An isoleucine sits in a loop between helices, just ahead of a glycine and an arginine, and its greasy side chain is the landmark of the site we are looking at. It belongs to our target, an HPt domain-containing protein from Pirellulaceae, of which this sequence may be a single domain.

Here is the target: MSIDISRSNFTPGRHRMSLQSTHAPPGEQSINWETLKARCIGRIDLVQKALARFQGSLEEDIQELENATKRNDSNDVARIAHRIKGTSLTVSADRLAGFALNLERKAEKSLFDVEESLSEIRDECCRLSEIITQHREESTA

And here is the starting design, a helical minibinder of 71 residues: MTLEEIKKEISEKIDGLSIEEYKKLFLRLYDAVMYSDGDYSILQEFAKLFMRKSGITYEELFEIIMEHLAQ

Predicted structure:
Amino acid sequence: MSIDISRSNFTPGRHRMSLQSTHAPPGEQSINWETLKARCIGRIDLVQKALARFQGSLEEDIQELENATKRNDSNDVARIAHRIKGTSLTVSADRLAGFALNLERKAEKSLFDVEESLSEIRDECCRLSEIITQHREESTA
Amino acid sequence: MTLEEIKKEISEKIDGLSIEEYKKLFLRLYDAVMYSDGDYSILQEFAKLFMRKSGITYEELFEIIMEHLAQ
């Protein structure tokens, strides 16, 4: 296994030419468990703490994102999307990070065509909530 | 030089390090292990020693790692 430092949104130049098709493709997994475990030095208790913190932060960020969208505030949407991207990457939630990058890029221009990206983020947050809850239950069983 | 030899040498030298020196050494080892796809076991052992000397929790260690990765 290798930690793919260049596979995420931090290093868009490697795989993100200025071409449209490479603008933040979502990761294949909702959470890259191997990478997350490595970042937590192989300790399951740190993985659990990281995921719990991530869930709390994400709930707050999603609420802020919805509010900024209702206000039609494209700069704030882009800022919040950027934060969601960063938070997602700390726990290797690569799919959400990709969706957040897509939203960030759209919102930097305008809120004209962001509804699909918002829907992707909502759906992925629901999947993550289920995945994290299931992981916690399996770890305590 | 093998990871086991590095681990032993580090263990022998850490007795005299300040907490700040332990932190710097841990983060350098962290980078070396993560970059080379290496074995976490040496990181876990060094983390236990760092925590014992510094009194920090694993949660605080996690924050140190996250701060490091954000640079």

Every structure here is computed, and every shift in binding is a model's judgment of the predicted interface, with nothing measured.

That isoleucine is target I41, and binder residues Y30, Y40, L43 and Q44 gather around it. The binder's fourth helix runs along the target's R43, L46, K49, A50 and R53. We compare each mutant with the parent sequence, meaning the best design so far.

We begin with M34F and L49E. Binder M34, in the second helix, rests against target A38, while L49, in the third, has no lasting contact with the target. Predicted binding is about the same. The model cannot place this mutant reliably, so we learn little about either side chain, and the parent sequence stays.

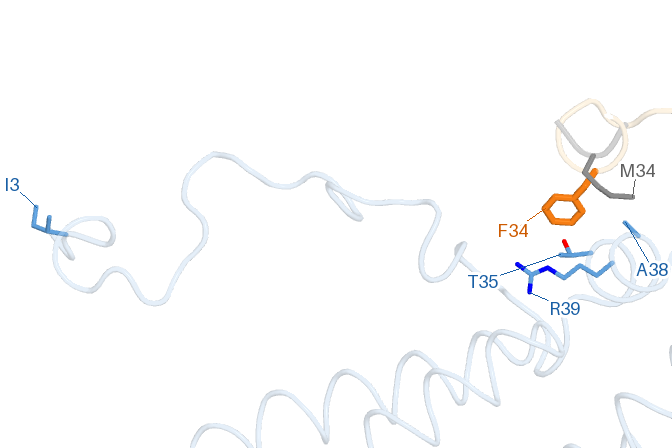
M34F beside target A38 and R39, with the old side chain in gray, the new one in orange and target residues in blue. The close-ups each come from a single predicted structure, whose polar contacts are dashed; only those that persist from model to model count as bonds in the text.

Next comes D37W, at a binder loop position that makes no steady contact with the target. Predicted binding hardly moves. The pose is uncertain, leaving no evidence that the large ring finds a partner, and we keep the aspartate.

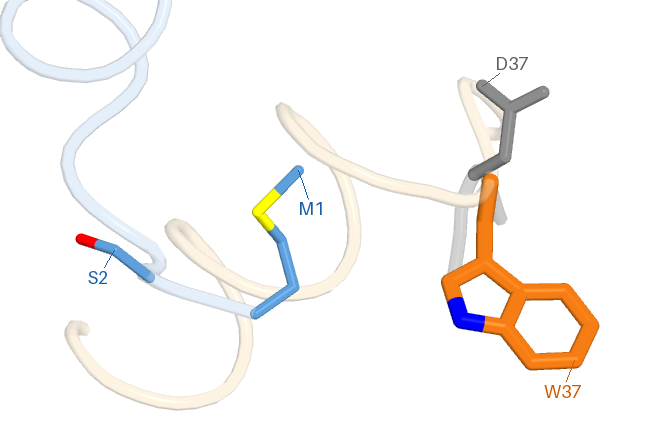
D37W, with target M1 and S2.

Now take F26L with E63K. Binder F26, in the second helix, just grazes target I41, and E63, in the fourth, forms a salt bridge with target R53. The pair weakens predicted binding, and no dependable pose emerges. A lysine facing an arginine could be repulsive, but the smaller residue at 26 may share the blame.

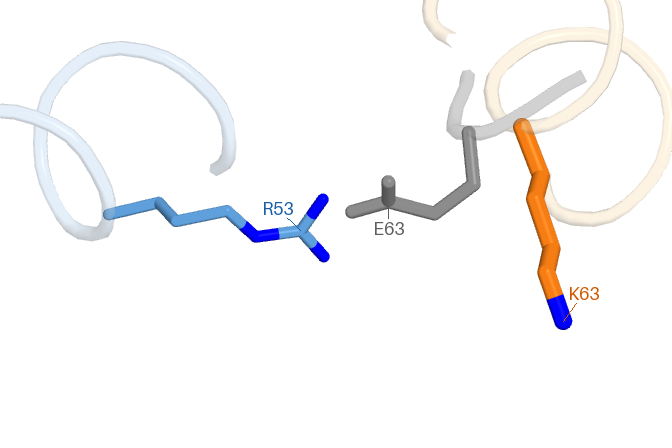
E63K, with target R53.

E59R changes a glutamate in the binder's fourth helix that lies against target K49. Predicted binding is weaker. We have no trustworthy pose to inspect, though adding positive charge beside a lysine is a plausible cause.

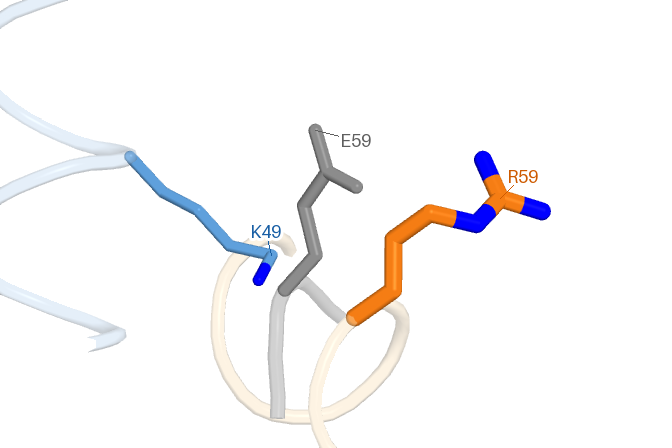
E59R, with target K49.

With E63L alone, we return to the salt-bridge partner of target R53. This mutant is predicted to bind more weakly, and its placement is unresolved. Neither leucine nor lysine can pair with arginine as glutamate does, which suggests that the bridge helps hold the starting design in place.

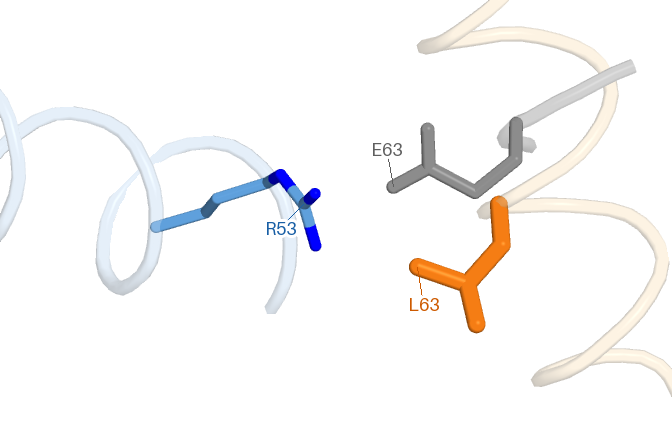
E63L, with target R53.

Y30H and A47L arrive together. Binder Y30 hydrogen-bonds to the backbone of target R39 and leans on I41, which A47, in the third helix, only brushes. The result is weaker predicted binding, again without a settled pose. Histidine may fall short of the tyrosine's reach, or leucine may crowd the loop; we cannot separate the two.

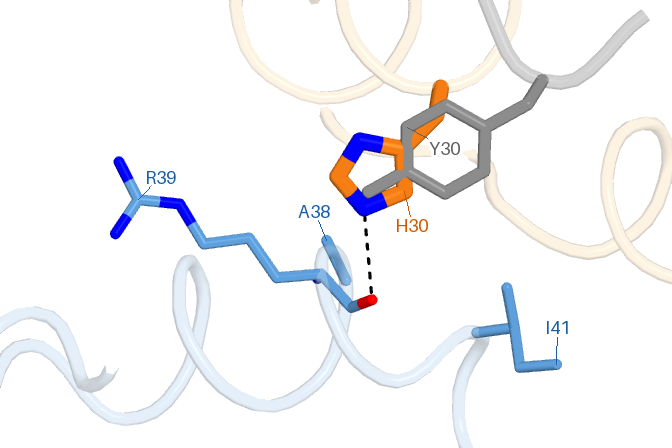
Y30H, with target A38, R39 and I41.

Y58Q replaces a tyrosine in the binder's fourth helix that both lies against target R43 and hydrogen-bonds to it. Predicted binding is essentially unchanged. The glutamine still touches R43 and makes its hydrogen bond to target D45 instead, so one polar contact may stand in for another. The parent sequence keeps its tyrosine.

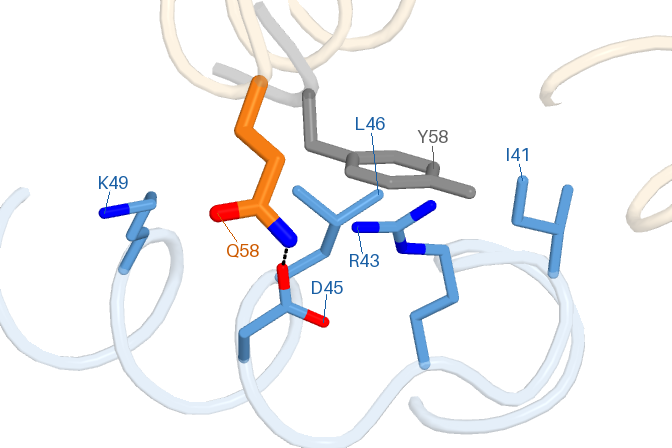
Y58Q, with target R43 and D45 among the nearby residues.

D37V revisits the binder's loop aspartate, which has no regular partner on the target. The prediction shows no real difference in binding. Valine finds no partner either, and we leave it behind.

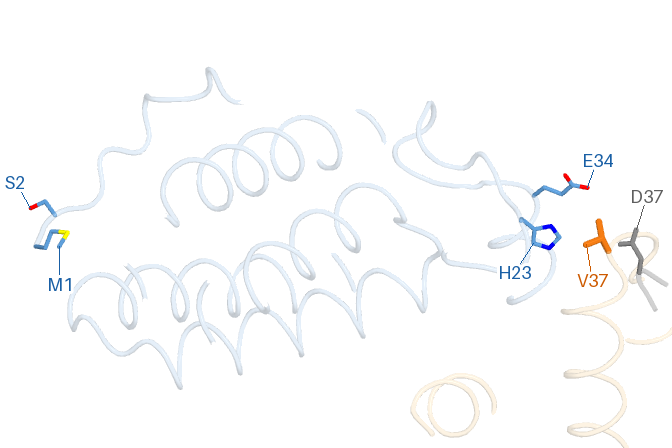
D37V, with target M1, S2, H23 and E34.

Now D37N joins Y58W, changing that same loop residue and the tyrosine bonded to target R43. Predicted binding is stronger, and this mutant becomes the parent sequence. N37 stays clear of the target, while W58 gives up the hydrogen bond and presses against both I41 and R43. The broader ring is a likely explanation, although this pair alone cannot establish that.

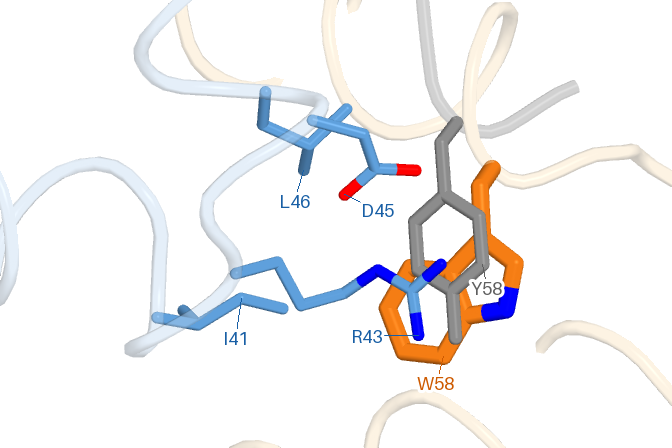
Y58W, with target I41, R43, D45 and L46.

W58Y takes away the tryptophan touching target I41 and R43, leaving N37 in place. Predicted binding weakens. The tyrosine recovers its hydrogen bond to R43 and touches L46, but does not reach I41. This isolates the contribution of W58, which we keep, and suggests that a wide ring surface is worth more here than the hydrogen bond.

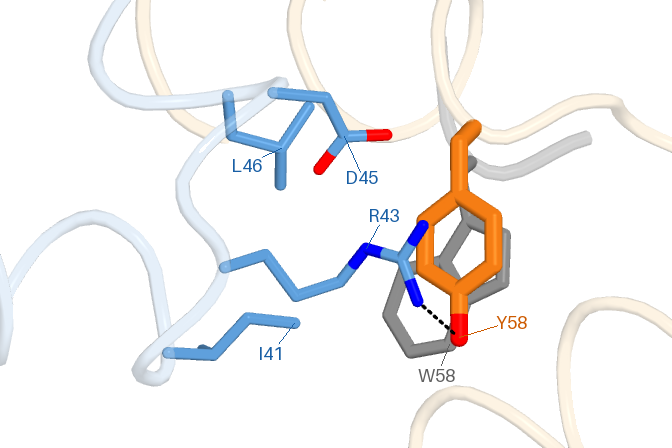
W58Y, with target I41, R43, D45 and L46.

One helical turn along, we try F62I. The binder's phenylalanine lies across target L46, K49 and A50. Predicted binding becomes much stronger, and we have a new parent sequence. Isoleucine keeps those neighbors and also reaches target C40; binder M66 gains contact with A50, while W58 loses I41. A compact, branched side chain probably fits this hydrophobic patch better than a flat ring, letting the helix settle against it.

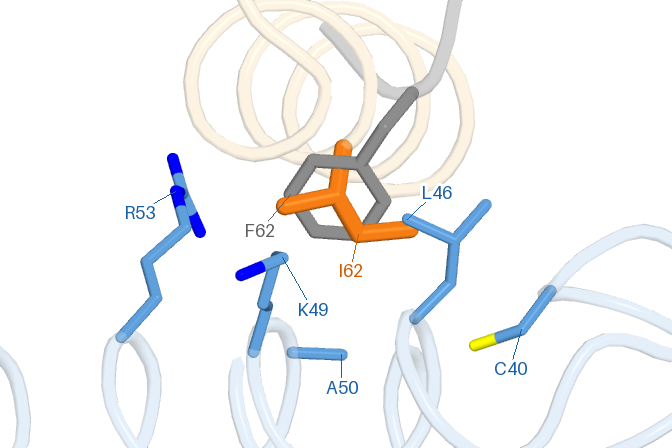
F62I, with target C40, L46, K49, A50 and R53.

Consider Q44R with I62F. Binder Q44, in the third helix, hydrogen-bonds to the backbone of target I41 and nestles against I41 and R43, while I62 meets C40, L46, K49 and A50. Predicted binding is far weaker, and the binder shifts. R44 keeps only the hydrogen bond, and F62 trades C40 for R53. Binder W58 regains I41, but M66 leaves A50. Undoing the isoleucine probably explains much of the loss, and the arginine may add to it.

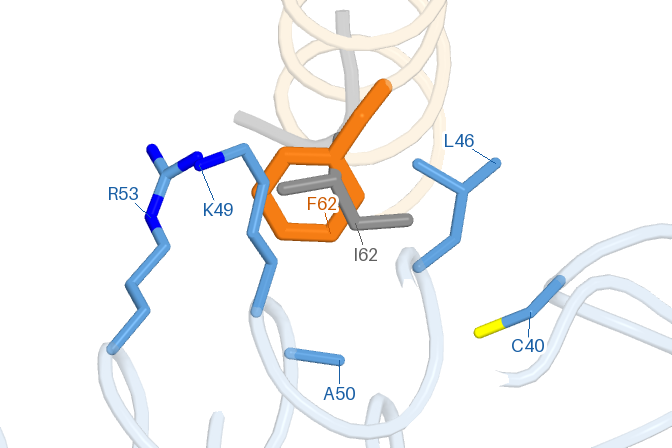
I62F, with target C40, L46, K49, A50 and R53.

Next we combine L43I and W58Y. Binder L43, in the third helix, sits against target I41, and W58 now covers target R43 and L46. Weaker predicted binding follows. I43 still touches I41, and Y58 keeps the tryptophan's neighbors and adds K49, so the contacts do not explain the drop. It agrees with the earlier preference for tryptophan, leaving the effect of L43I unknown.

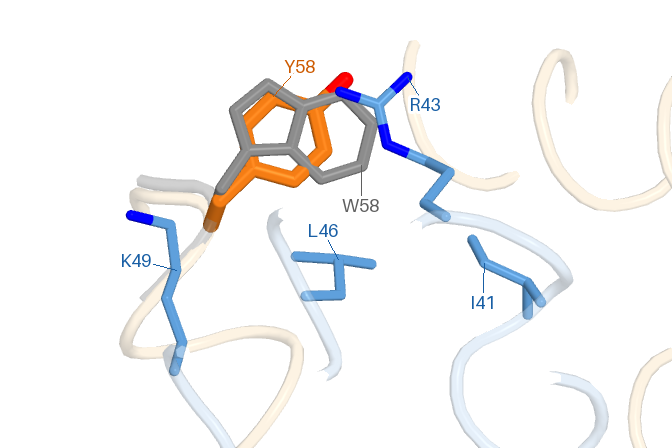
W58Y, with target I41, R43, L46 and K49.

Q44R now accompanies W58Y, changing the glutamine bonded to the backbone of target I41 and the ring over R43 and L46. Predicted binding falls sharply. Yet R44 retains the glutamine's contacts, and Y58 keeps both neighbors and hydrogen-bonds to R43. Repulsion between binder R44 and target R43 is a reasonable suspicion, but both mutants carrying Q44R also undo a favorable change.

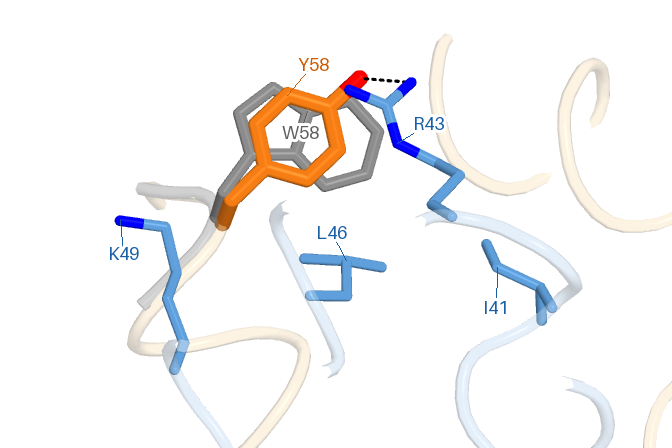
W58Y, from the mutant that includes Q44R, with target I41, R43, L46 and K49.

M34F returns on its own, replacing the binder methionine against target A38. This time predicted binding is weaker. The ring touches both A38 and R39, while binder M66 loses contact with target R53. A rigid ring may seat the binder less well than flexible methionine, though any such cost did not show in the earlier, poorly placed mutant with L49E.

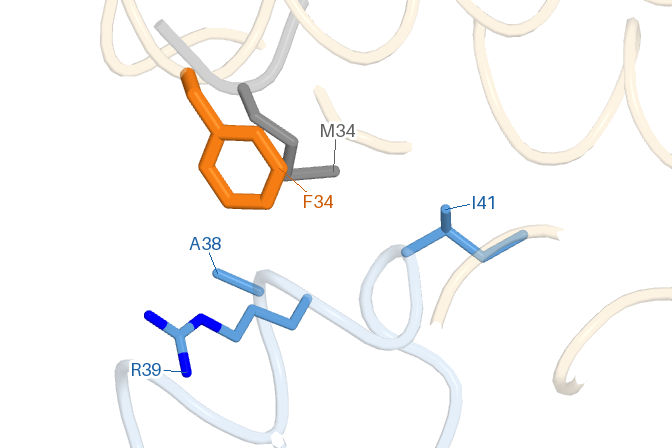
M34F, with target A38, R39 and I41.

E59Q removes the charge from a binder glutamate that, in this parent sequence, only skims target K49. Predicted binding strengthens, and we carry the change forward. Glutamine now lies properly against the lysine. Since the glutamate was making no salt bridge, a neutral side chain may gain close contact at little cost, without the positive charge that arginine brought.

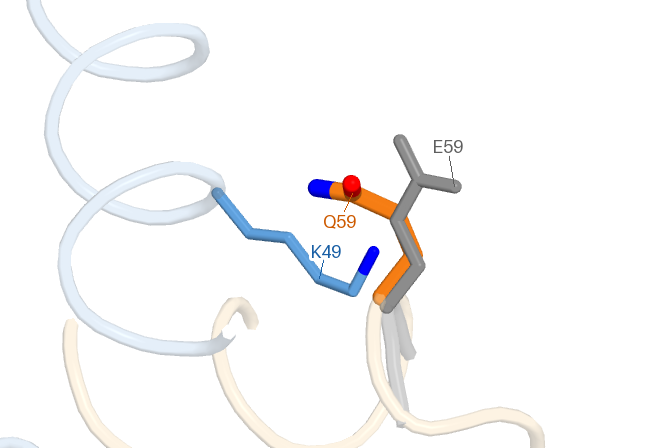
E59Q, with target K49 and the old binder laid onto the new pose.

That gives us the best design overall, carrying D37N, Y58W, E59Q and F62I. Its predicted binding is much stronger than at the start, and its interface is modelled with confidence.

Here is its sequence: MTLEEIKKEISEKIDGLSIEEYKKLFLRLYDAVMYSNGDYSILQEFAKLFMRKSGITWQELIEIIMEHLAQ

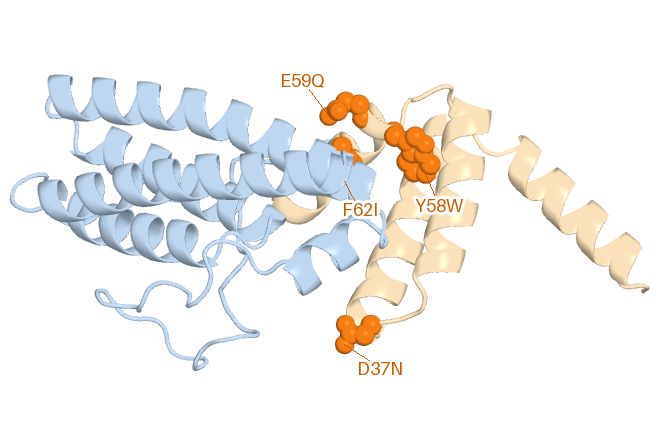
The whole final complex, with the target in pale blue, the binder in pale orange and the side chains that differ from the start as orange spheres.

So what does this target want? The predictions favor a binder that encloses target I41, here with Y30, Y40, L43 and Q44, and hydrogen-bonds to the backbone of R39 and I41 through the tyrosine at 30 and the glutamine at 44. None of these was changed alone, so their case rests mostly on the modelled structure. Beside them, methionine at binder position 34 is preferred to phenylalanine against target A38 and R39.

Along the binder's fourth helix, the predictions most clearly favor compact, branched isoleucine at 62, against target C40, L46, K49 and A50. They also favor a broad tryptophan at 58, over R43 and L46, and neutral glutamine at 59, beside K49. Binder M66 and L69 extend the hydrophobic contact to target T90. Glutamate at 63 is worth keeping on the early evidence, although its salt bridge is not seen in the final interface, and loop position 37 appears tolerant.

The predictions argue against phenylalanine at 62, tyrosine at 58, and added positive charge facing this arginine- and lysine-rich surface, most directly at 59 and possibly at 44 and 63. Binder K48 still sits close to target R43, a meeting of like charges that remains untested.